Interviewer: What surface of the target does the binder cover?

Designer: A largely helical face of a bacterial RelE/ParE family toxin from a type II toxin-antitoxin system, where leucines and a phenylalanine lie among acidic side chains. The binder is a nanobody. All structures and binding effects here are model predictions, and experiments might show something different.

Interviewer: The target sequence is: MSGEQARYFPAAGLELEEAFEWYLERSLKAAEEFLLEIDRALAVIAAAPRIWPQFEAGTRRFVLRQFPYSIIFREADSAIEVVAVAHHKRRPRYWYHRLKS

The starting nanobody, numbered sequentially along its chain, is: QVQLQESGGGLVQAGGSLRLSCAASGFISSLAFIGWYRQAPGKEREFVAAIIQDWMKVYADSVKGRFTISRDNAKNTVYLQMNSLKPEDTAVYYCAADSSGRLLNPDYWGQGTQVTVSS

Here is the predicted structure of the unmutated complex.
């Protein structure tokens, strides 16, 4: 699976977990579809990370087709870093502080 | 081929605890998840808990805070620690796993272990 090609910021991992559990509480089928779409999106990103539009603060955005989420990511040396798994109703740039070293 | 064998079921009073084990053998390094389902008589099988992609632990709402899933990689064994058990937890518990992440119909199933919670 695609976990080896992507690393999650801690807060992004929590966002994925929370989103998955939200769908799980409503429909096992929806939770399955969400996880599979995330996994496929990460594989597509890893195959050609620079074709995705530059977004903000050195990141790029992949918008999911079937769910109101986007993967906010950046390329790091040997891997894709997932900065956020962002619900479309969240405030713009709410994840910006994650990028401060 | 993956083979799964559950153990640890039994009879326990409400409020009690049990620990289920699922020993996995075969080509387990390619599994997208491994976890637990349960089925009570006359009801549909339902998801309980899983470890997804070796890191993400997820739980059905009905068991959150009471059940804990964990794994011992050295023994290729997944555990379900069940605390604060209720009569509605009575079911046959199945270990299940899948190589492609299909939660609704996983490819691999154990034979099941009975958990009975008396009031």
């Amino acid at each position: 699976m695609s976990g080896e090609q992507a690393r999650y910021f801690p807060a992004a991992g929590l966002e994925l977990e929370e989103a998955f559990e939200w769908y799980l509480e409503r429909s096992l089928k929806a939770a399955e579809e969400f996880l599979l779409e995330i996994d496929r999106a990460l594989a597509v990103i890893a195959a050609a990370p620079r074709i995705w539009p530059q977004f903000e603060a050195g990141t790029r955005r992949f918008v999911l087709r079937q769910f109101p989420y986007s993967i906010i990511f950046r390329e790091a040396d040997s891997a894709i870093e997932v900065v956020a798994v962002a619900h479309h109703k969240r405030r713009p740039r709410y994840w910006y502080h994650r990028l401060k070293s | 081929q993956v083979q799964l064998q559950e153990s640890g079921g039994g009879l326990v009073q409400a409020g009690g605890s049990l620990r289920l084990s699922c020993a996995a053998s075969g080509f387990i390094s390619s599994l997208a998840f491994i976890g637990w389902y349960r089925q009570a008589p006359g009801k549909e099988r339902e998801f309980v808990a899983a470890i997804i992609q070796d890191w993400m632990k997820v739980y059905a709402d009905s068991v959150k805070g009471r059940f804990t899933i964990s794994r011992d990689n050295a023994k290729n064994t997944v555990y379900l620690q069940m605390n604060s058990l209720k009569p509605e937890d009575t079911a046959v518990y199945y270990c299940a796993a899948d190589s492609s992440g299909r939660l609704l119909n996983p490819d691999y199933w154990g034979q099941g272990t009975q958990v009975t919670v008396s009031s």

I need a binder at least as good as this one. Does a design with arginine in place of Met56, lysine in place of Arg102 and tryptophan in place of Leu103 clear that bar?

Designer: No, it is predicted to fall short. Originally, Met56 in CDR2 rests on target Leu16 and Glu17. In CDR3, Arg102 grazes target Glu32, while Leu103 lies against target Phe20, Leu28 and Glu32. The variant has no reliable pose, so I cannot single out a cause.

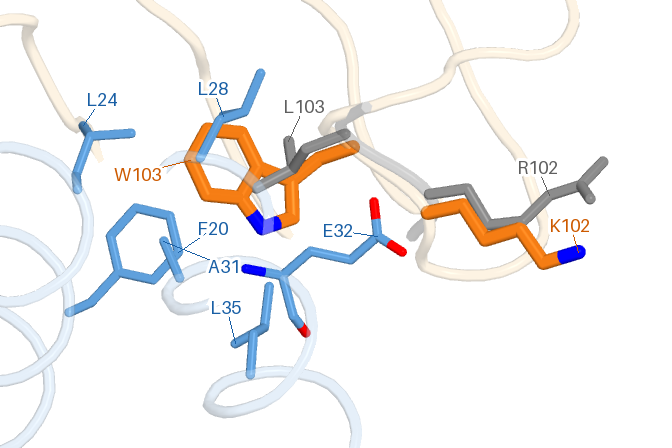
Tryptophan in place of Leu103 and lysine in place of Arg102 are overlaid on the earlier pose, with old side chains gray, new ones orange and target residues, including Phe20 and Glu32, blue. Each close-up shows one of several predicted models, with close polar atoms joined by dashes; the text goes by what most predictions agree on, which may be fewer bonds.

Interviewer: Does serine in place of Trp55, with isoleucine in place of Val58, outperform the running best?

Designer: No, it is predicted to underperform. In the starting CDR2, Trp55 covers target Gly13 and Leu16, and Val58 meets target Phe20 and Glu21. The new contacts are uncertain, though serine offers much less nonpolar surface.

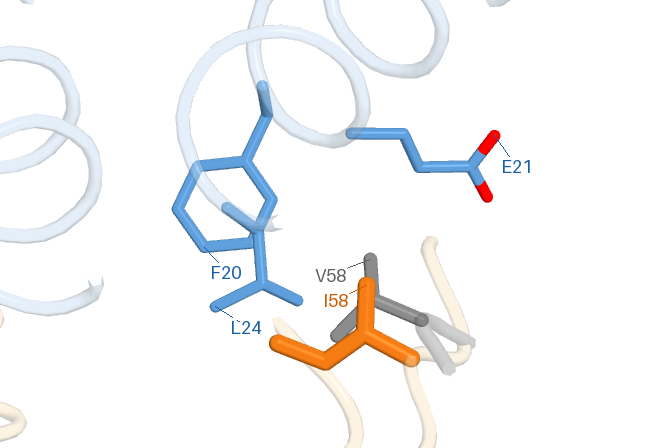
Isoleucine in place of Val58 appears with target Phe20, Glu21 and Leu24.

Interviewer: Predict target engagement with leucine in place of Tyr59, threonine in place of Ser100 and valine in place of Arg102.

Designer: Probably weaker engagement. The original residues only brush the target, at its Glu21, Leu24, Glu32 and Leu36, and the variant cannot be placed with confidence. Such light contacts don't explain the loss.

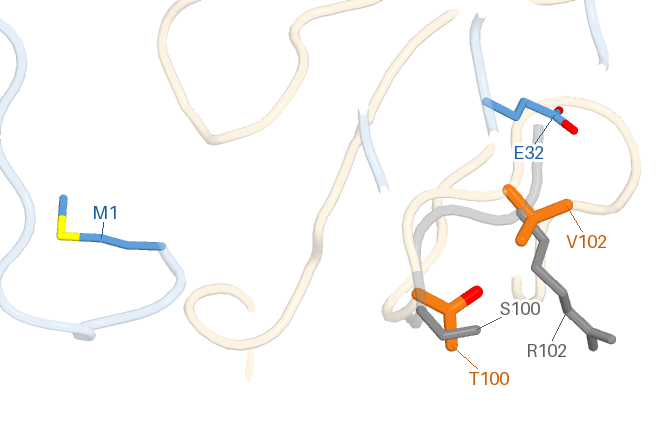
Valine in place of Arg102 and threonine in place of Ser100 appear with target Met1 and Glu32.

Interviewer: Is affinity gained or lost with leucine in place of Val58 and isoleucine in place of Leu103?

Designer: Lost, in the prediction. Both original residues touch target Phe20. The replacements remain hydrophobic, so shape may matter around that ring, but there is no dependable pose to check.

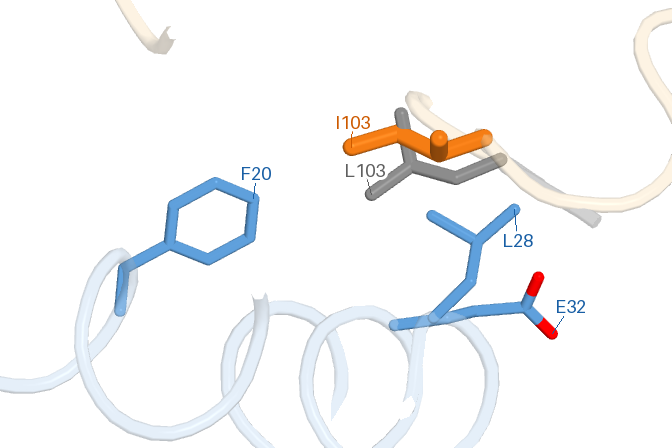
Isoleucine in place of Leu103 is overlaid on the earlier pose beside target Phe20, Leu28 and Glu32.

Interviewer: Does lysine in place of Ser99, again with isoleucine in place of Leu103, at least match the running best?

Designer: No, its modelled binding falls short, and its placement is unresolved. Ser99 in CDR3 only skims target Met1. Both designs with isoleucine at 103 lose, hinting that branching near the backbone fits poorly there, though neither isolates that substitution.

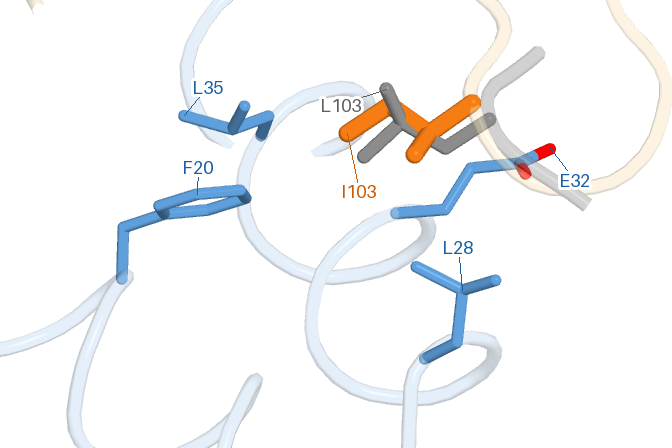
Isoleucine in place of Leu103 appears with target Phe20, Leu28, Glu32 and Leu35.

Interviewer: Does a design with threonine in place of Ile28, isoleucine in place of Met56 and histidine in place of Lys57 outperform the running best?

Designer: Yes, it is predicted to bind better, and all three substitutions carry forward. Ile56 keeps methionine's contacts with target Leu16 and Glu17 and adds target Gly13. Position 28 in CDR1 still makes no steady contact, and position 57 remains peripheral. Elsewhere, binder Phe33 gains target Leu35 and binder Leu104 settles against target Glu32, while binder Trp55 loses target Leu16. The less flexible isoleucine may fit the helix better, but the credit belongs to the set.

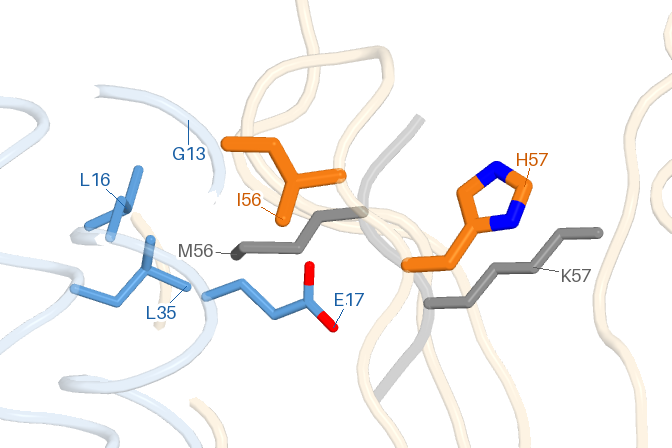
Isoleucine in place of Met56 and histidine in place of Lys57 appear with target Gly13, Leu16 and Glu17.

Interviewer: What do you predict for glutamine in place of Tyr59 and glutamate in place of Leu104?

Designer: Probably far weaker engagement. In the running best, the Tyr59 backbone hydrogen-bonds to target Glu21, and Leu104 in CDR3 lies across target Leu28, Lys29 and Glu32. No clear pose emerges, but glutamate could sacrifice hydrophobic contact and repel that Glu32.

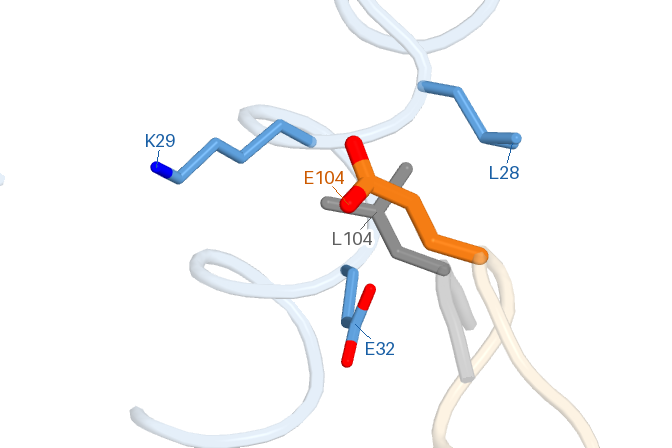
Glutamate in place of Leu104 appears with target Leu28, Lys29 and Glu32.

Interviewer: Does histidine in place of Leu31, with proline in place of Arg102, gain or lose affinity?

Designer: It loses a great deal of predicted affinity. Leu31 in CDR1 only grazes target Met1, as Arg102 does target Glu32 and Leu36. Proline might distort the CDR3 backbone, although the variant's geometry is too uncertain to tell.

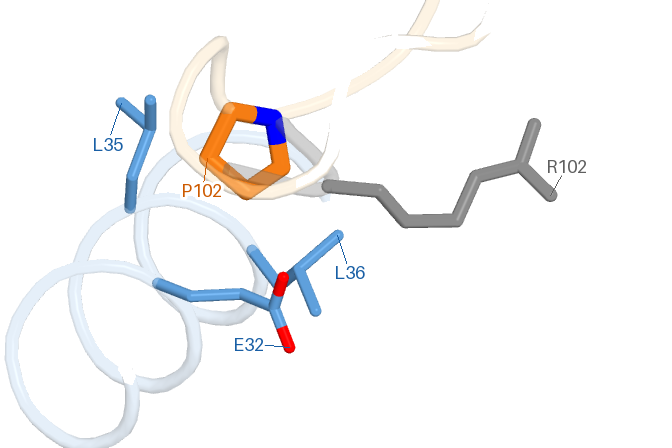
Proline in place of Arg102 is overlaid on the earlier pose beside target Glu32, Leu35 and Leu36.

Interviewer: Take leucine in place of Gln53, proline in place of Ser99 and valine in place of Leu104. Does that clear the bar?

Designer: No, it is expected to fall far short. Beforehand, Gln53 in CDR2 leans on target Leu35, Ser99 brushes target Asp39, and Leu104 spans target Leu28, Lys29 and Glu32. Without a trustworthy new pose, the three effects cannot be separated.

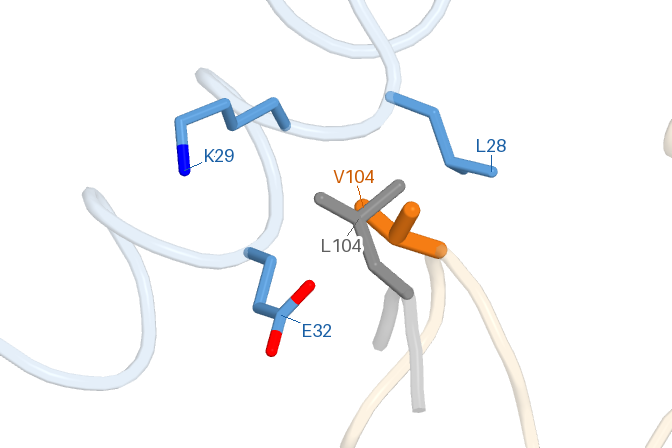
Valine in place of Leu104 appears with target Leu28, Lys29 and Glu32.

Interviewer: Do leucine in place of Phe33, histidine in place of Ile56 and methionine in place of Gly101 outperform the running best?

Designer: No, the design underperforms badly in the prediction, with no settled pose. Phe33 in CDR1 otherwise meets target Leu35, Ile56 covers target Gly13, Leu16 and Glu17, and Gly101 hardly reaches the surface. A polar ring may suit position 56 poorly, but either other substitution could be responsible.

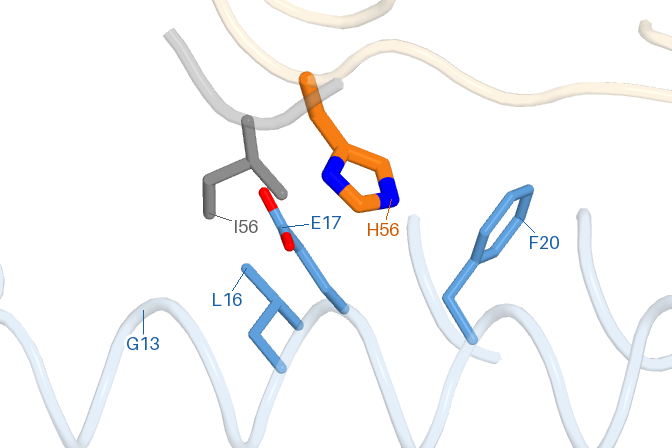
Histidine in place of Ile56 appears with target Gly13, Leu16, Glu17 and Phe20.

Interviewer: Predict the consequence of methionine in place of Ile52 and valine in place of Ile56.

Designer: Probably much weaker engagement. Ile52 in CDR2 bridges target Phe20 and Leu35. Methionine is more flexible, and valine shortens the side chain facing target Leu16. Both could loosen the fit, though the new contacts are unknown.

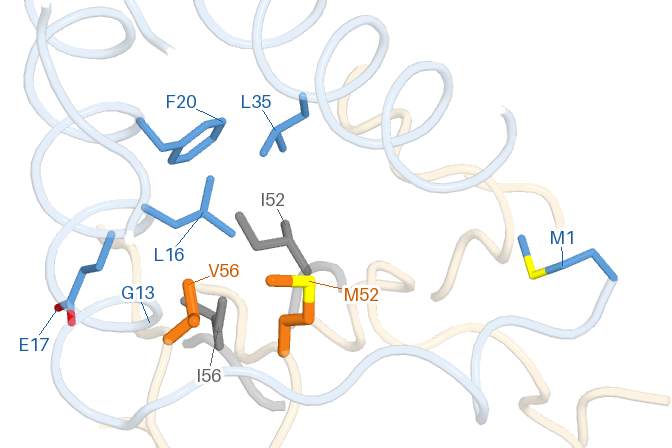
Methionine in place of Ile52 and valine in place of Ile56 appear with target Leu16, Phe20 and Leu35.

Interviewer: Does leucine in place of Gly101 gain or lose affinity?

Designer: It gains predicted affinity and becomes the running best. Glycine barely reaches the target, whereas leucine extends from CDR3 onto target Leu35, Leu36 and Asp39, plausibly burying more hydrophobic surface. Binder Gln53 gains a hydrogen bond to target Asp39, and binder His57 a backbone hydrogen bond to target Glu17, although binder Phe33 and Leu103 give up some packing.

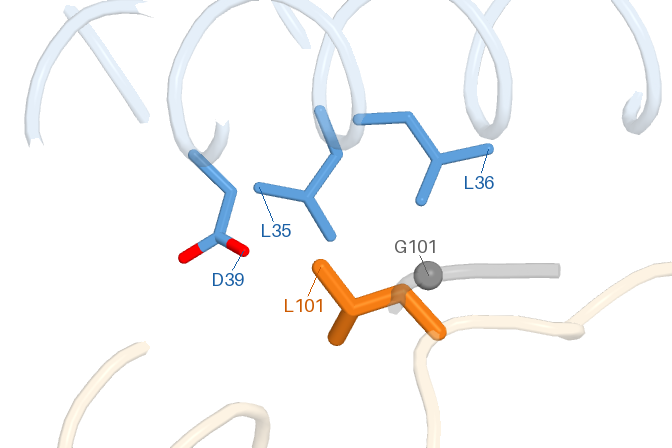
Leucine in place of Gly101 appears with target Leu35, Leu36 and Asp39.

Interviewer: Is tyrosine in place of Leu101 at least as good?

Designer: No, its computed binding falls far short. Tyrosine touches the same three target residues, while the backbone bond from binder His57 to target Glu17 disappears. The contacts alone hardly explain so large a drop; perhaps the bulky ring shifts how the nanobody sits.

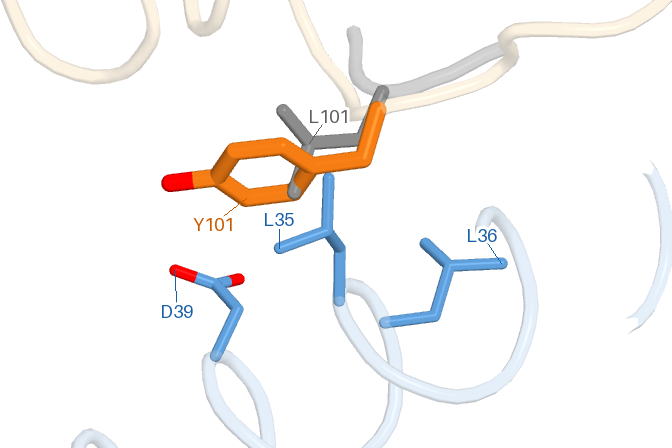
Tyrosine in place of Leu101 appears with target Leu35, Leu36 and Asp39.

Interviewer: Does leucine in place of Ile52 outperform the running best?

Designer: No, it is predicted to bind far worse. Leucine keeps target Leu35 but loses target Phe20, and the binder's framework Phe47 loses target Leu28. Leucine and isoleucine are isomers, so the position of the branch probably decides whether this side chain spans the gap.

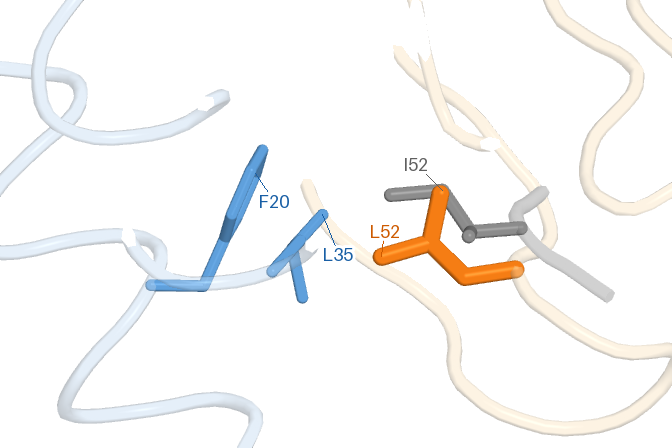
Leucine in place of Ile52 appears with target Phe20 and Leu35.

Interviewer: What do you expect from phenylalanine in place of Trp55, isoleucine in place of His57 and threonine in place of Val58?

Designer: Probably far weaker engagement. In the running best, Trp55 touches target Tyr8 and Gly13, His57 bonds to target Glu17, and Val58 sits against target Glu17, Phe20 and Glu21. Threonine's hydroxyl may be costly to bury there, but no reliable pose confirms it.

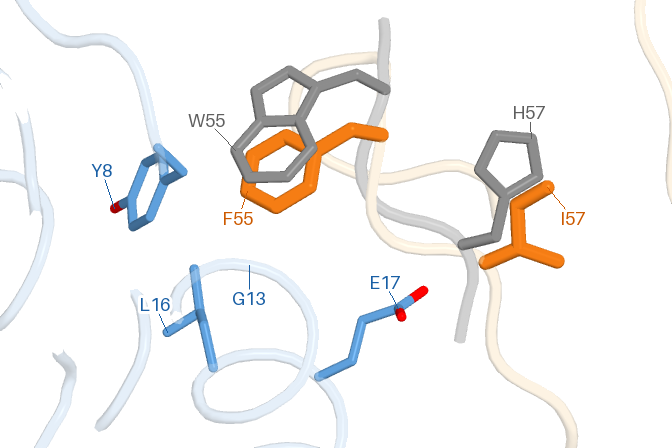
Phenylalanine in place of Trp55 and isoleucine in place of His57 appear with target Tyr8, Gly13 and Glu17.

Interviewer: Is affinity gained or lost with serine in place of Arg102 and valine in place of Leu104?

Designer: Gained, according to the prediction, and both substitutions are kept. Serine, like arginine, only skims target Glu32. Valine retains the contacts with target Leu28 and Lys29 and the backbone hydrogen bond to target Glu32, and now also nestles against that glutamate. A compact side chain may sit closer, which suggests the earlier loss with Val104 owes more to its companion substitutions.

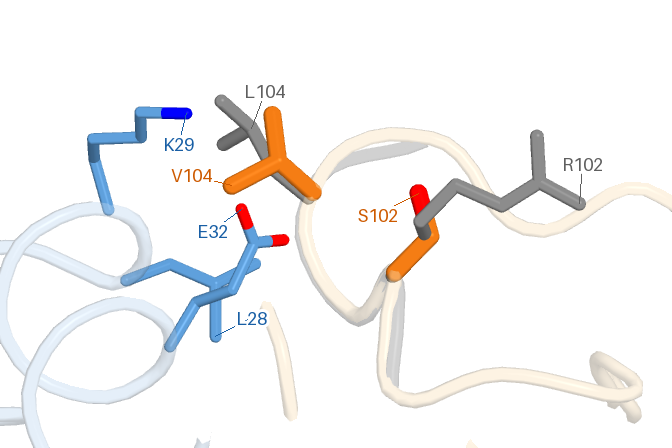
Valine in place of Leu104 and serine in place of Arg102 appear with target Leu28, Lys29 and Glu32.

Interviewer: Does tryptophan in place of Leu103, on its own, clear the bar?

Designer: No, it is predicted to fall far short. Leu103 fits against target Phe20 and Leu28 while its backbone bonds to target Glu32. Tryptophan yields no convincing pose, and I infer that it is too large for this site.

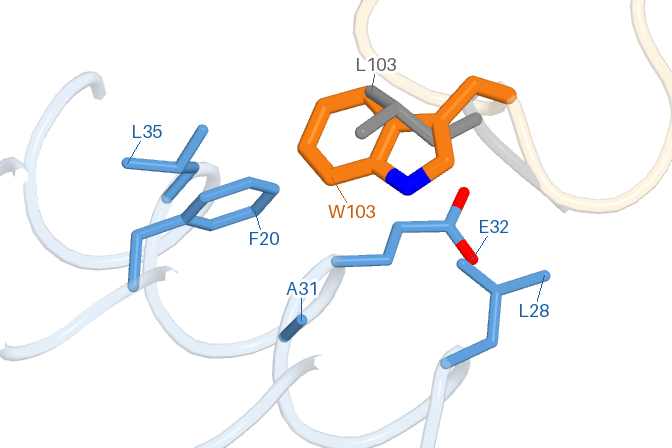
Tryptophan in place of Leu103 appears with target Phe20, Leu28 and Glu32.

Interviewer: Does phenylalanine in place of Trp55, with tyrosine in place of Ser99, outperform the running best?

Designer: Yes, it is predicted to bind better, and both carry forward. Phe55 keeps target Tyr8 but gives up target Gly13 and Leu16, and position 99 has no steady contact before or after. The contacts don't explain the gain, and neither substitution can claim it alone.

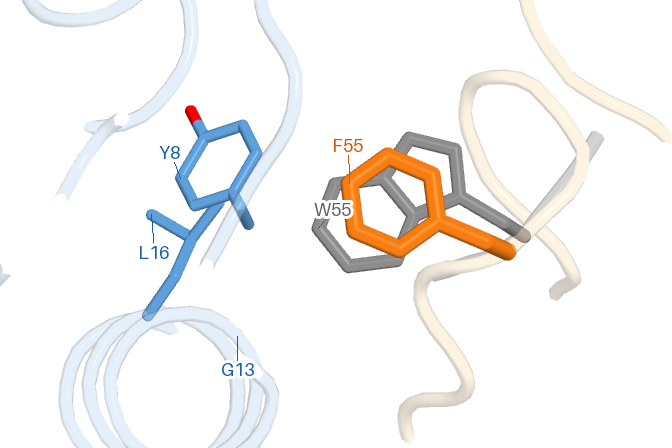
Phenylalanine in place of Trp55 appears with target Tyr8, Gly13 and Leu16.

Interviewer: Which design is best overall?

Designer: That last one, with predicted binding far better than the start. It carries Thr28, Phe55, Ile56, His57, Tyr99, Leu101, Ser102 and Val104, and its sequence is: QVQLQESGGGLVQAGGSLRLSCAASGFTSSLAFIGWYRQAPGKEREFVAAIIQDFIHVYADSVKGRFTISRDNAKNTVYLQMNSLKPEDTAVYYCAADYSLSLVNPDYWGQGTQVTVSS

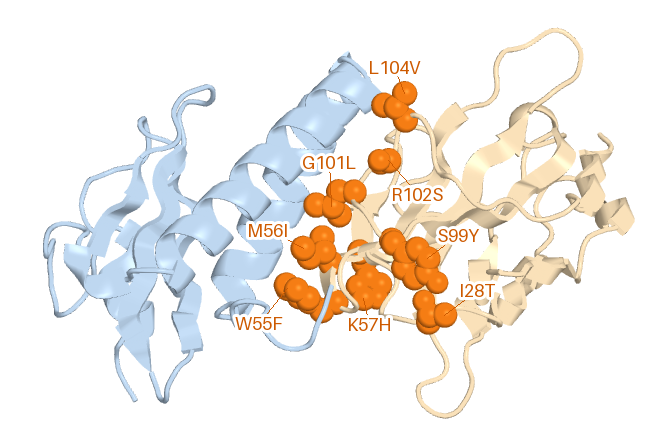
The final complex shows the target in pale blue and the binder in pale orange, with side chains that differ from the start as orange spheres.

Interviewer: So what does this target want from a binder?

Designer: The predictions favor closely fitted aliphatic side chains on its hydrophobic helical face. Binder Ile52, Val58 and Leu103 surround target Phe20, Leu101 covers target Leu35 and Leu36, and Ile56 rests on target Leu16. Binder Val104 and Phe47 hold target Leu28, while an aromatic ring at 55 meets target Tyr8.

The acidic residues take polar contacts. Binder Gln53 bonds to target Asp39, and framework Lys64 forms a salt bridge with target Glu21. Backbone hydrogen bonds link binder positions 57 and 59 to target Glu17 and Glu21, and 103 and 104 to target Glu32.

The predictions most clearly disfavor leucine at 52, tyrosine at 101 and tryptophan at 103, each seen alone. With less certainty, since they come in combinations, they also argue against proline at 99 or 102 and polar or charged side chains at 56, 58 and 104.